A binder for this site on a Knr4/Smi1-like domain-containing protein faced a problem of mixed chemistry. Loops rich in acidic side chains and backbone carbonyls lay beside a partly nonpolar helix, and polar groups that give up water at an interface generally need new partners in return. The binder was a nanobody, altered one variant at a time, with each variant compared against the best so far, here called the working design. All structures and outcomes described here were computed, and none was measured experimentally.

The target sequence was: MVRLLTVLGDPPMRYRNVVAWSRLERDLGVSLPAAYKEIVDGYTPVEVNGHLHLMHSATRRWNLAEKIRSTSEAWSQVEWDEDEFEGDPRESLGVSELRFGDADGLIPIASINRGETSFYAPKGRQGAGTLFVENGEGEFFEYSMGFAEWLWRWLNGEEVTGPGGAAYYPGPVALRDLPMTPDERPEVRYGPSRDV

The starting nanobody, numbered sequentially along the chain and not by an antibody scheme, was: EVQLVESGGGLVQPGGSLRLSCVGSGRTPRGSSIGWYRQAPGQEPEFLARIKLFNYKNYADSVKGRFTISRDLAKSTVYLQMDYLKPEDTAVYYCNARRRAYKWEAWGQGTQVTVSS

The two are predicted to dock like this:
Amino acid sequence: MVRLLTVLGDPPMRYRNVVAWSRLERDLGVSLPAAYKEIVDGYTPVEVNGHLHLMHSATRRWNLAEKIRSTSEAWSQVEWDEDEFEGDPRESLGVSELRFGDADGLIPIASINRGETSFYAPKGRQGAGTLFVENGEGEFFEYSMGFAEWLWRWLNGEEVTGPGGAAYYPGPVALRDLPMTPDERPEVRYGPSRDV
Amino acid sequence: EVQLVESGGGLVQPGGSLRLSCVGSGRTPRGSSIGWYRQAPGQEPEFLARIKLFNYKNYADSVKGRFTISRDLAKSTVYLQMDYLKPEDTAVYYCNARRRAYKWEAWGQGTQVTVSS
């Protein structure tokens, strides 16, 4: 988390709501990682570098709980029980069924507008939790790290969205608040200058 | 076991429109993206458009604004709507199903599109 402040800047903290986390986590049956909740509370709802979307726990639009529910519903309609495949999340999670939006499976926590989805998997690493990224083509890649580390690596152009997905956007990190009304046109704000 | 079949090609006048269809006969691997390519004689294949899971779409700059990819999940069909066709759009059009990290692909047989007066 501390490293992220050096590139994102001070969090605006526009929409913090502790009650919303309690309700969301009750519905999920698991707590989300503290670092993830800090990022959501501090910066969201936001588009990062024109591509990464992070939703907010308490806002009426761009709501995280609604996004998790709708994304998980859509993902559950895909038949994942076909052929064996490399990187199968079921093996890492120790489960027989690939589930979405609950404690035994993959909880969608971020999306990239090119088609990638980042999932938190609470049962990964024997209950310590892990991340999976699906690359928009039915392929899952595990990243055994916390969300703050994952976001740091993504911002630095490291390959954390599967092979061929790395992209680096030079200069200060661009942050665009997502519009809370159809007519709003939020400007892009920038984090601190960074070493590149 | 996966077979892709294109249809909707034909002869059309400049400025006209065509809608190509790509139908999978069999079970496309879950989450695979579906794309459209074209190849004119003596040319390299050209990427046109790709639709990913949950309607994420990518277009080549050469066709952006004129071509639209879409999907009907109930019919297991992906469409390429082609508007404002030009003679340089004349080619064989192929659909493709892909899973990039495994380097798996399936191709259709192609459908001819000819744009001529």

Under Lys52Leu/Arg100Glu, predicted affinity for the target fell sharply. In the starting binder, Lys52 of CDR2 hydrogen-bonded to the backbone of target Arg114, while Arg100 of CDR3 bonded to the backbone of target Pro163 and, through its own backbone, to Glu137. The variant could not be placed reliably on the target. Removing positive charges and adding a carboxylate near an acidic surface was a plausible cause, though the substitutions could not be judged separately.

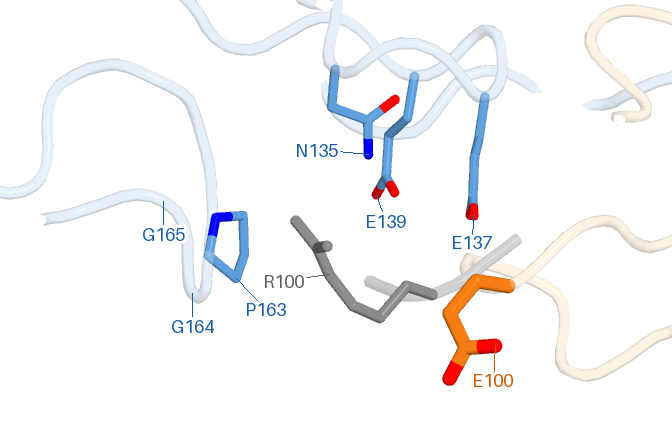
Binder Arg100Glu is shown near target Glu137, Glu139 and Pro163, with the old side chain gray, the new one orange and target residues blue. In every panel, a dashed line is a polar contact in that particular model; only those that persist from model to model count as bonds in the text.

Put simply, Tyr56Ile/Arg98Asn was predicted to make the binder hold far less tightly. Its CDR2 Tyr56 had rested against target Asn113, Arg114 and Gly115, and its CDR3 Arg98 had formed a salt bridge with target Glu137. An aromatic face and a charge disappeared together, and no dependable model of the complex showed which mattered more.

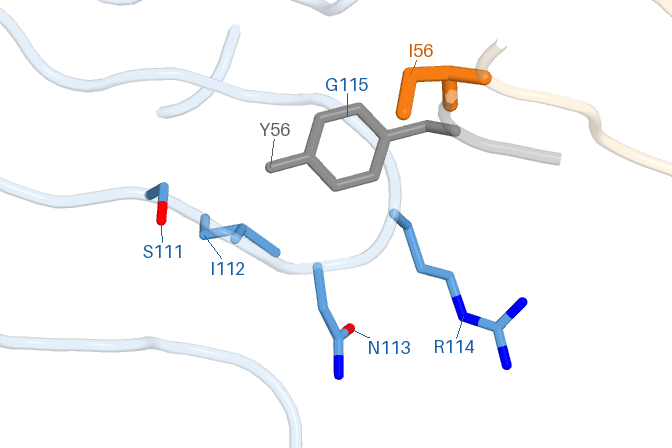
Binder Tyr56Ile is shown beside target Asn113, Arg114 and Gly115.

Arg98Gly/Arg99Lys was a computed loss for binding. Glycine could not supply the salt bridge to target Glu137, whereas lysine retained the charge of binder Arg99, which had bonded to the backbone of target Gly138 and lain against Glu139. The variant's orientation was uncertain, so whether lysine inherited those contacts remained unknown.

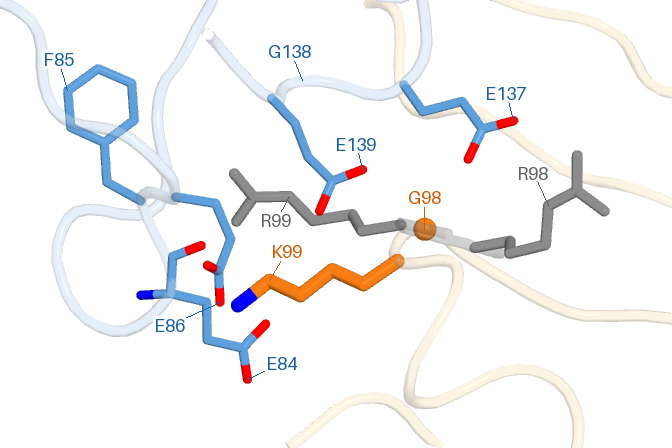
Binder Arg98Gly/Arg99Lys is shown with target Glu137, Gly138 and Glu139.

When introduced into the binder, Lys52Ser/Ala101Ile severely impaired predicted binding. Ala101 of CDR3 had fitted against target Phe141 and Pro163 while its backbone bonded to Glu139. No convincing bound arrangement emerged. Branched isoleucine may have crowded this spot, and serine may have been too short to reach the backbone of target Arg114 as Lys52 had.

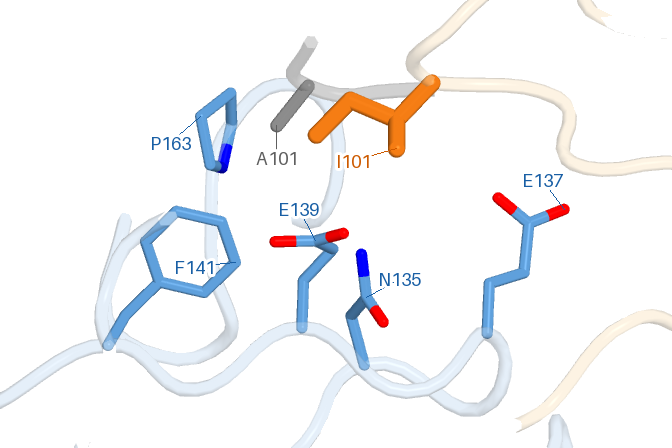
Binder Ala101Ile is shown near target Glu139, Phe141 and Pro163.

The Tyr102Ser variant was predicted to gain affinity and became the working design. The CDR3 tyrosine had leaned on target Glu86 and Glu139 and hydrogen-bonded to the Glu86 backbone. Serine gave up those contacts, kept the bond from its own backbone to Glu139, and added a side-chain hydrogen bond to that residue. Because it came alone, the substitution earned the credit, and a compact hydroxyl apparently suited these acidic neighbors better than a bulky ring.

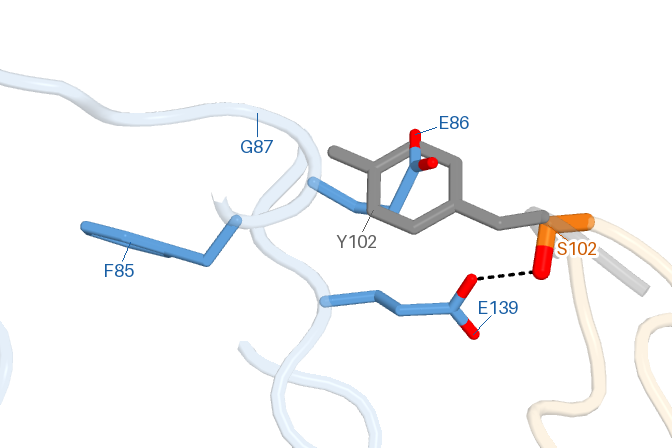
Binder Tyr102Ser is shown with target Glu86 and Glu139.

There was reason to expect that Arg98Ser/Arg99Lys left binding about as strong as before, and it was not adopted. Serine only grazed target Glu137, forfeiting the salt bridge. Lysine stayed against target Glu139 but bonded to the backbone of Glu84, whereas Arg99 in the working design bonded to that of Glu137. Binder Leu53 also lost its backbone bond to target Gly136. The Arg98 salt bridge thus seemed dispensable in this setting, although lysine may have compensated.

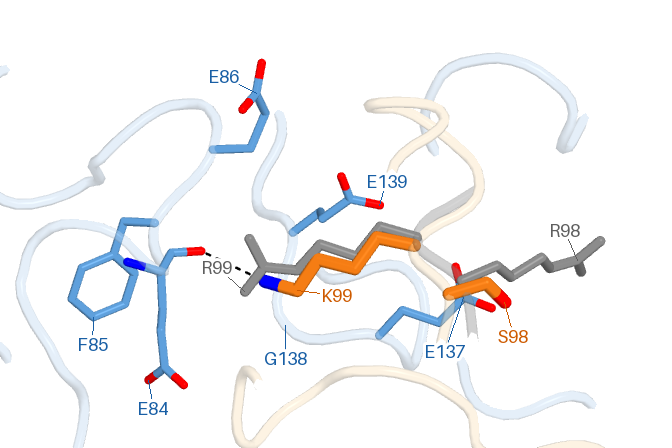
Binder Arg98Ser/Arg99Lys is shown near target Glu84, Glu137 and Glu139.

Under Leu53Lys/Arg99Leu, modelled affinity dropped steeply. Leu53 of CDR2 had shared a backbone hydrogen bond with target Gly136, and binder Arg99 had engaged target Glu137 and Glu139. The variant had no trustworthy placement, but leucine at position 99 could offer those glutamates neither a charge nor a side-chain hydrogen bond, which may have contributed.

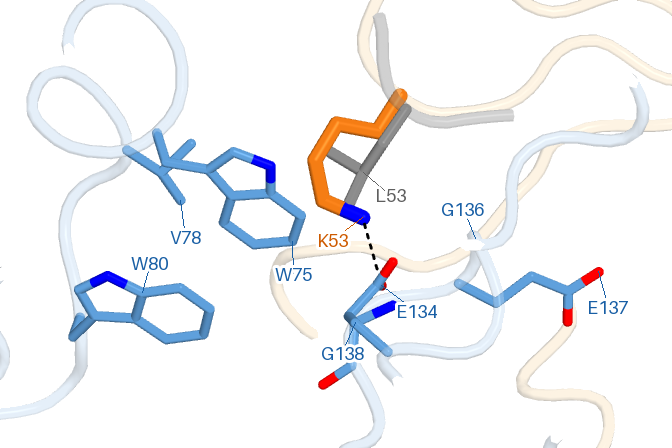
Binder Leu53Lys is shown near target Trp75, Val78 and Gly136.

In plain terms, Arg99Leu/Arg100Tyr was expected to loosen the binder's grip greatly. Binder Arg100 had held target Glu137 and Glu139 through its backbone and reached the backbone of Pro163 with its side chain. The new contacts could not be established, but stripping adjacent positive charges from CDR3 probably left it poorly matched to the acidic loop.

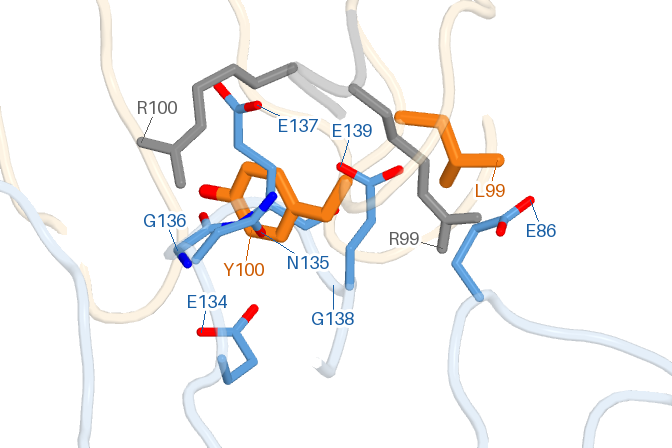
Binder Arg99Leu/Arg100Tyr is laid onto the earlier design's pose, near target Glu86, Glu137 and Glu139.

Arg98Lys/Ser102Arg was a predicted loss for binding. Binder Arg102 gained packing and a salt bridge with target Glu139 in place of the serine's side-chain hydrogen bond. However, Lys98 scarcely reached target Glu137, and binder Arg30 lost its packing against target Val78. A new ion pair evidently did not guarantee a net benefit, nor did conserving a charge preserve an existing salt bridge.

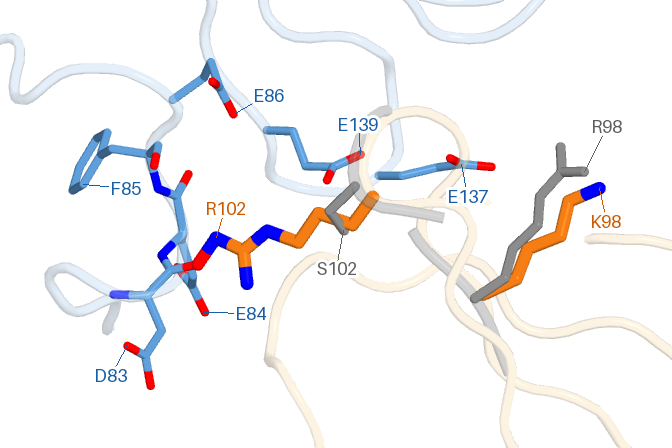
Binder Arg98Lys/Ser102Arg is shown with target Glu86, Glu137 and Glu139.

When made in the working design, Arg30Lys/Arg99His greatly weakened computed binding. Arg30 of CDR1 had lain along target Val78 and Glu79, forming a salt bridge with Glu79 and a hydrogen bond to its backbone. No reliable complex was obtained. Lysine has fewer hydrogen-bond donors than arginine, and histidine is shorter and mostly neutral, so either substitution could have undermined recognition of the acidic loops.

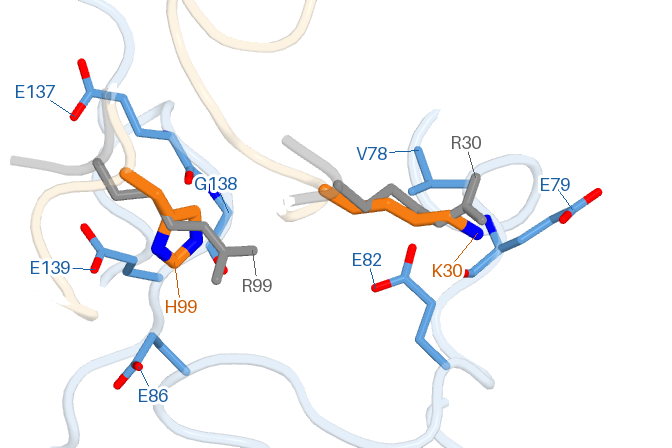
Binder Arg30Lys/Arg99His is superimposed on the earlier design's pose, near target Val78, Glu79, Glu137 and Glu139.

The Phe54Arg/Asn58His variant was predicted to lose affinity. Phe54 of CDR2 had covered target Ala74, Trp75 and Val78, whereas arginine retained only Trp75. Binder Asn58 had merely brushed target Arg114, and histidine found no lasting partner. Packing was also lost between binder Arg30 and target Val78, and between binder Tyr56 and target Arg114. Placing a charge on the nonpolar patch seemed the likelier fault.

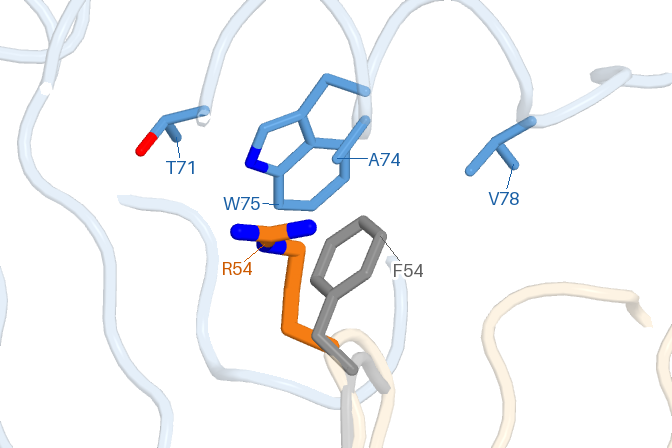
Binder Phe54Arg is shown beside target Ala74, Trp75 and Val78.

There was reason to expect that Ser33Ala/Arg99Lys made binding stronger, and both substitutions were carried forward. In CDR1, alanine surrendered the serine's hydrogen bond to target Glu137 but remained against it, while Lys99 reproduced the arginine's contacts with target Glu137 and Glu139. Binder Lys52 gained a salt bridge with Glu137. Removing the hydroxyl may have freed that carboxylate for a charged partner, although neither substitution was tested alone.

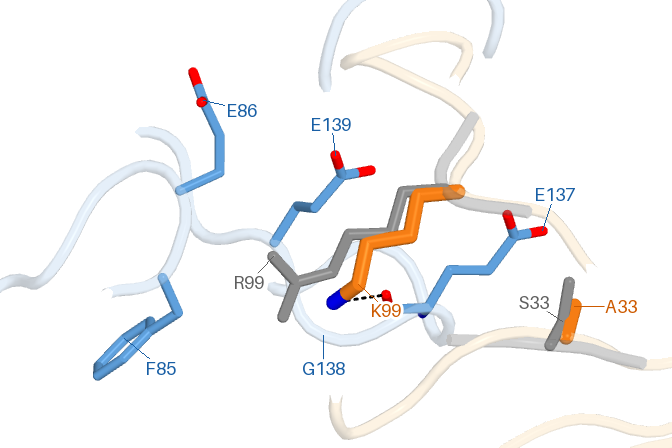
Binder Ser33Ala/Arg99Lys is shown with target Glu137, Gly138 and Glu139.

Under Arg27Trp/Arg50Tyr, predicted affinity went down. Arg27 of CDR1 had no stable partner, and Arg50 of CDR2 only skimmed target Glu137. Tryptophan made glancing contact with target Asp81 and Glu84, and tyrosine made none that persisted. The cost may have been indirect, since the binder shed positive charge and its Arg30 lost both packing against target Glu79 and the bond to that residue's backbone.

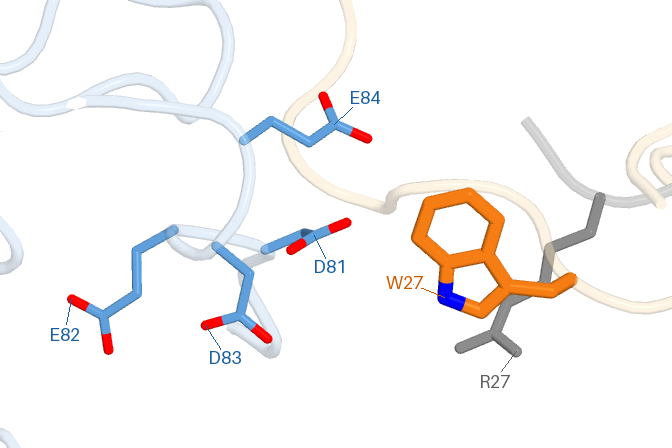
Binder Arg27Trp is shown near target Asp81 and Glu84.

Put simply, Lys52Gly was predicted to make the binder stick less tightly. The lysine had bonded to the backbone of target Arg114, lain across Gly136 and Glu137, and paired with the Glu137 carboxylate. Glycine kept only a faint contact with Gly136. Binder Leu53 gained packing against target Val78, but binder Arg100 lost a salt bridge with target Glu116. This lone substitution suggested that the lysine's reach and charge helped to link neighboring target loops.

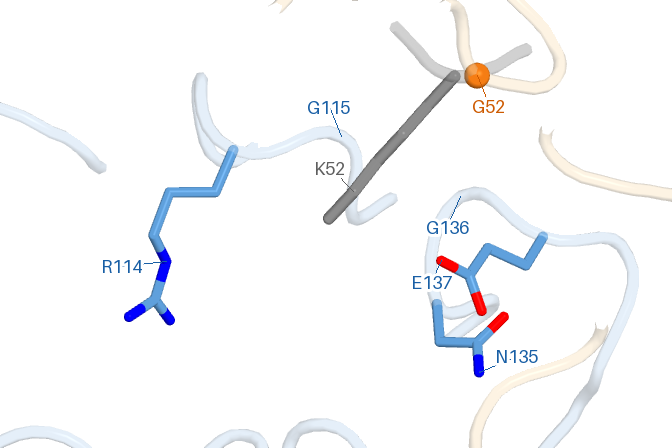
Binder Lys52Gly is shown with target Arg114, Gly136 and Glu137.

Gly31Asn/Phe54Leu was a computed gain for binding and entered the working design. Gly31 of CDR1 had made only marginal contact with target Gly136 to Gly138. Asparagine bonded to the backbone of target Glu79 and settled against Glu84, hydrogen-bonding to it through both side chain and backbone. Binder Leu54 kept target Ala74 and Trp75 covered, while binder Leu53 took over Val78. Binder Arg30 exchanged its bond to the Glu79 backbone for a salt bridge and a backbone hydrogen bond with target Asp81. The richer polar network offered a plausible explanation, but its contribution could not be separated from that of leucine.

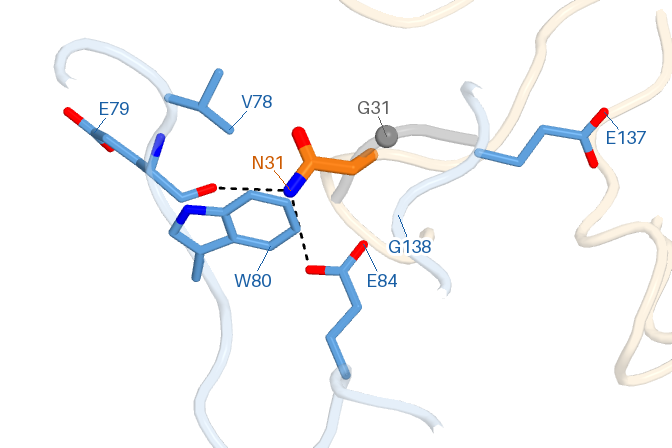
Binder Gly31Asn is shown near target Glu79, Trp80 and Glu84.

When introduced into this binder, Arg100Asn/Ala101Phe badly impaired predicted binding. Arg100 had formed a salt bridge with target Glu116, bonded to the backbones of Thr161 and Pro163, and stretched over Gly164 and Gly165. Asparagine lost all of these and the backbone bond to target Glu139, retaining only that to Glu137. Binder Phe101 still engaged target Glu139 and Pro163 but, despite its size, lost Phe141. Binder Lys52 also released Glu137, and binder Arg30 lost its backbone bond to target Asp81, suggesting a disturbance that spread beyond CDR3.

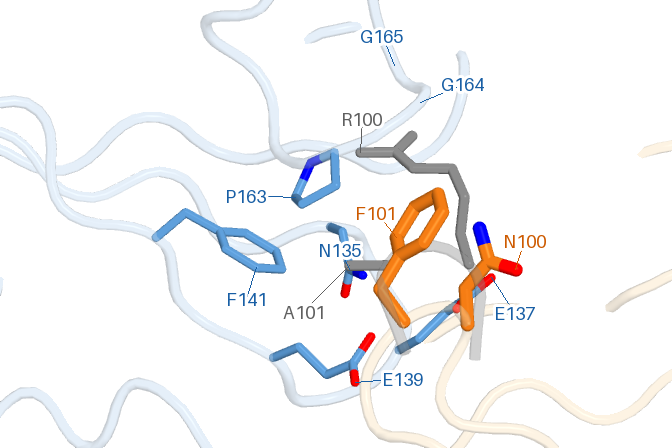
Binder Arg100Asn/Ala101Phe is shown with target Glu137, Glu139, Phe141 and Pro163.

The Ser32Val/Leu53Lys variant was expected to lose affinity. Ser32 of CDR1 had lightly touched target Glu84 and Glu137, and valine brushed only the latter. Binder Lys53 preserved the contacts with target Val78 and Gly136, including the backbone bond, but lost Trp75, while binder Arg30 gained packing against target Asp81. Lysine probably suited the nonpolar patch less well than leucine, consistent with the earlier Leu53Lys variant, though neither isolated it.

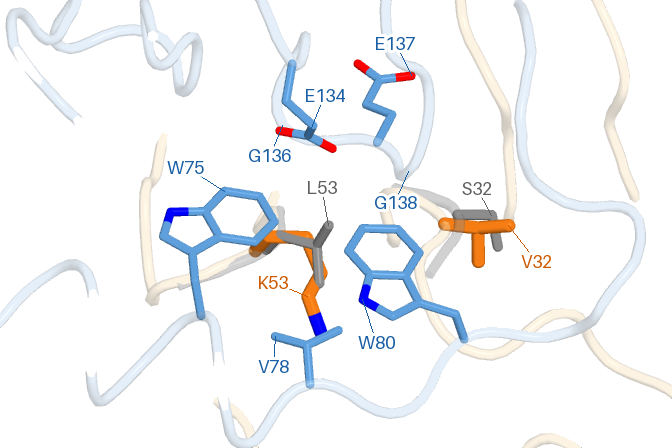
Binder Ser32Val/Leu53Lys is shown near target Trp75, Val78, Gly136 and Glu137.

The best design overall carried Gly31Asn/Ser33Ala/Phe54Leu/Arg99Lys/Tyr102Ser. It was predicted to bind far better than the starting nanobody, and its interface was modelled with confidence.

Its sequence was: EVQLVESGGGLVQPGGSLRLSCVGSGRTPRNSAIGWYRQAPGQEPEFLARIKLLNYKNYADSVKGRFTISRDLAKSTVYLQMDYLKPEDTAVYYCNARKRASKWEAWGQGTQVTVSS

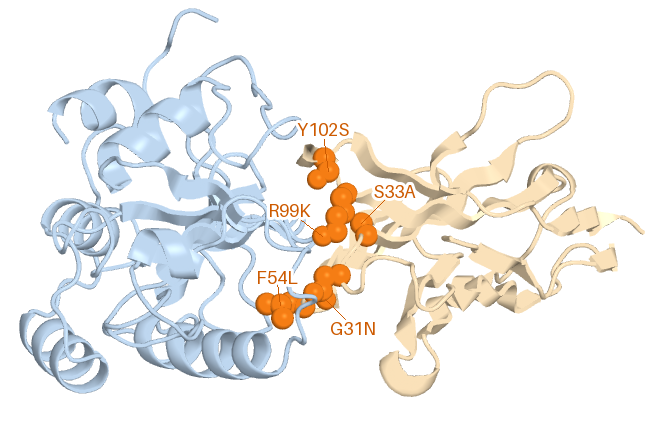
The whole final complex is shown with the target pale blue, the binder pale orange and the side chains that differ from the start as orange spheres.

The predictions favored a binder whose CDR3 backbone, at positions 100 to 102, hydrogen-bonded to target Glu137 and Glu139, with basic side chains meeting the surrounding carboxylates. Binder Lys52 and Arg98 paired with target Glu137, the former being the better-supported requirement. Binder Arg100 reached target Glu116, binder Arg30 reached target Glu79 and Asp81, and position 99 accepted arginine or lysine. Between these long side chains, the favored binder residues were compact: alanine at 33 and 101, serine at 102, and asparagine at 31 to hydrogen-bond with target Glu79 and Glu84. Target Ala74, Trp75 and Val78 were best met by nonpolar residues at binder positions 53 and 54.

The predictions disfavored removing the positive charge at binder positions 52, 99 or 100, adding bulk at 101 or 102, and putting a charge at 53 or 54. Only the preferences at 52 and 102 rested on single substitutions, and the rest were inferred from paired changes.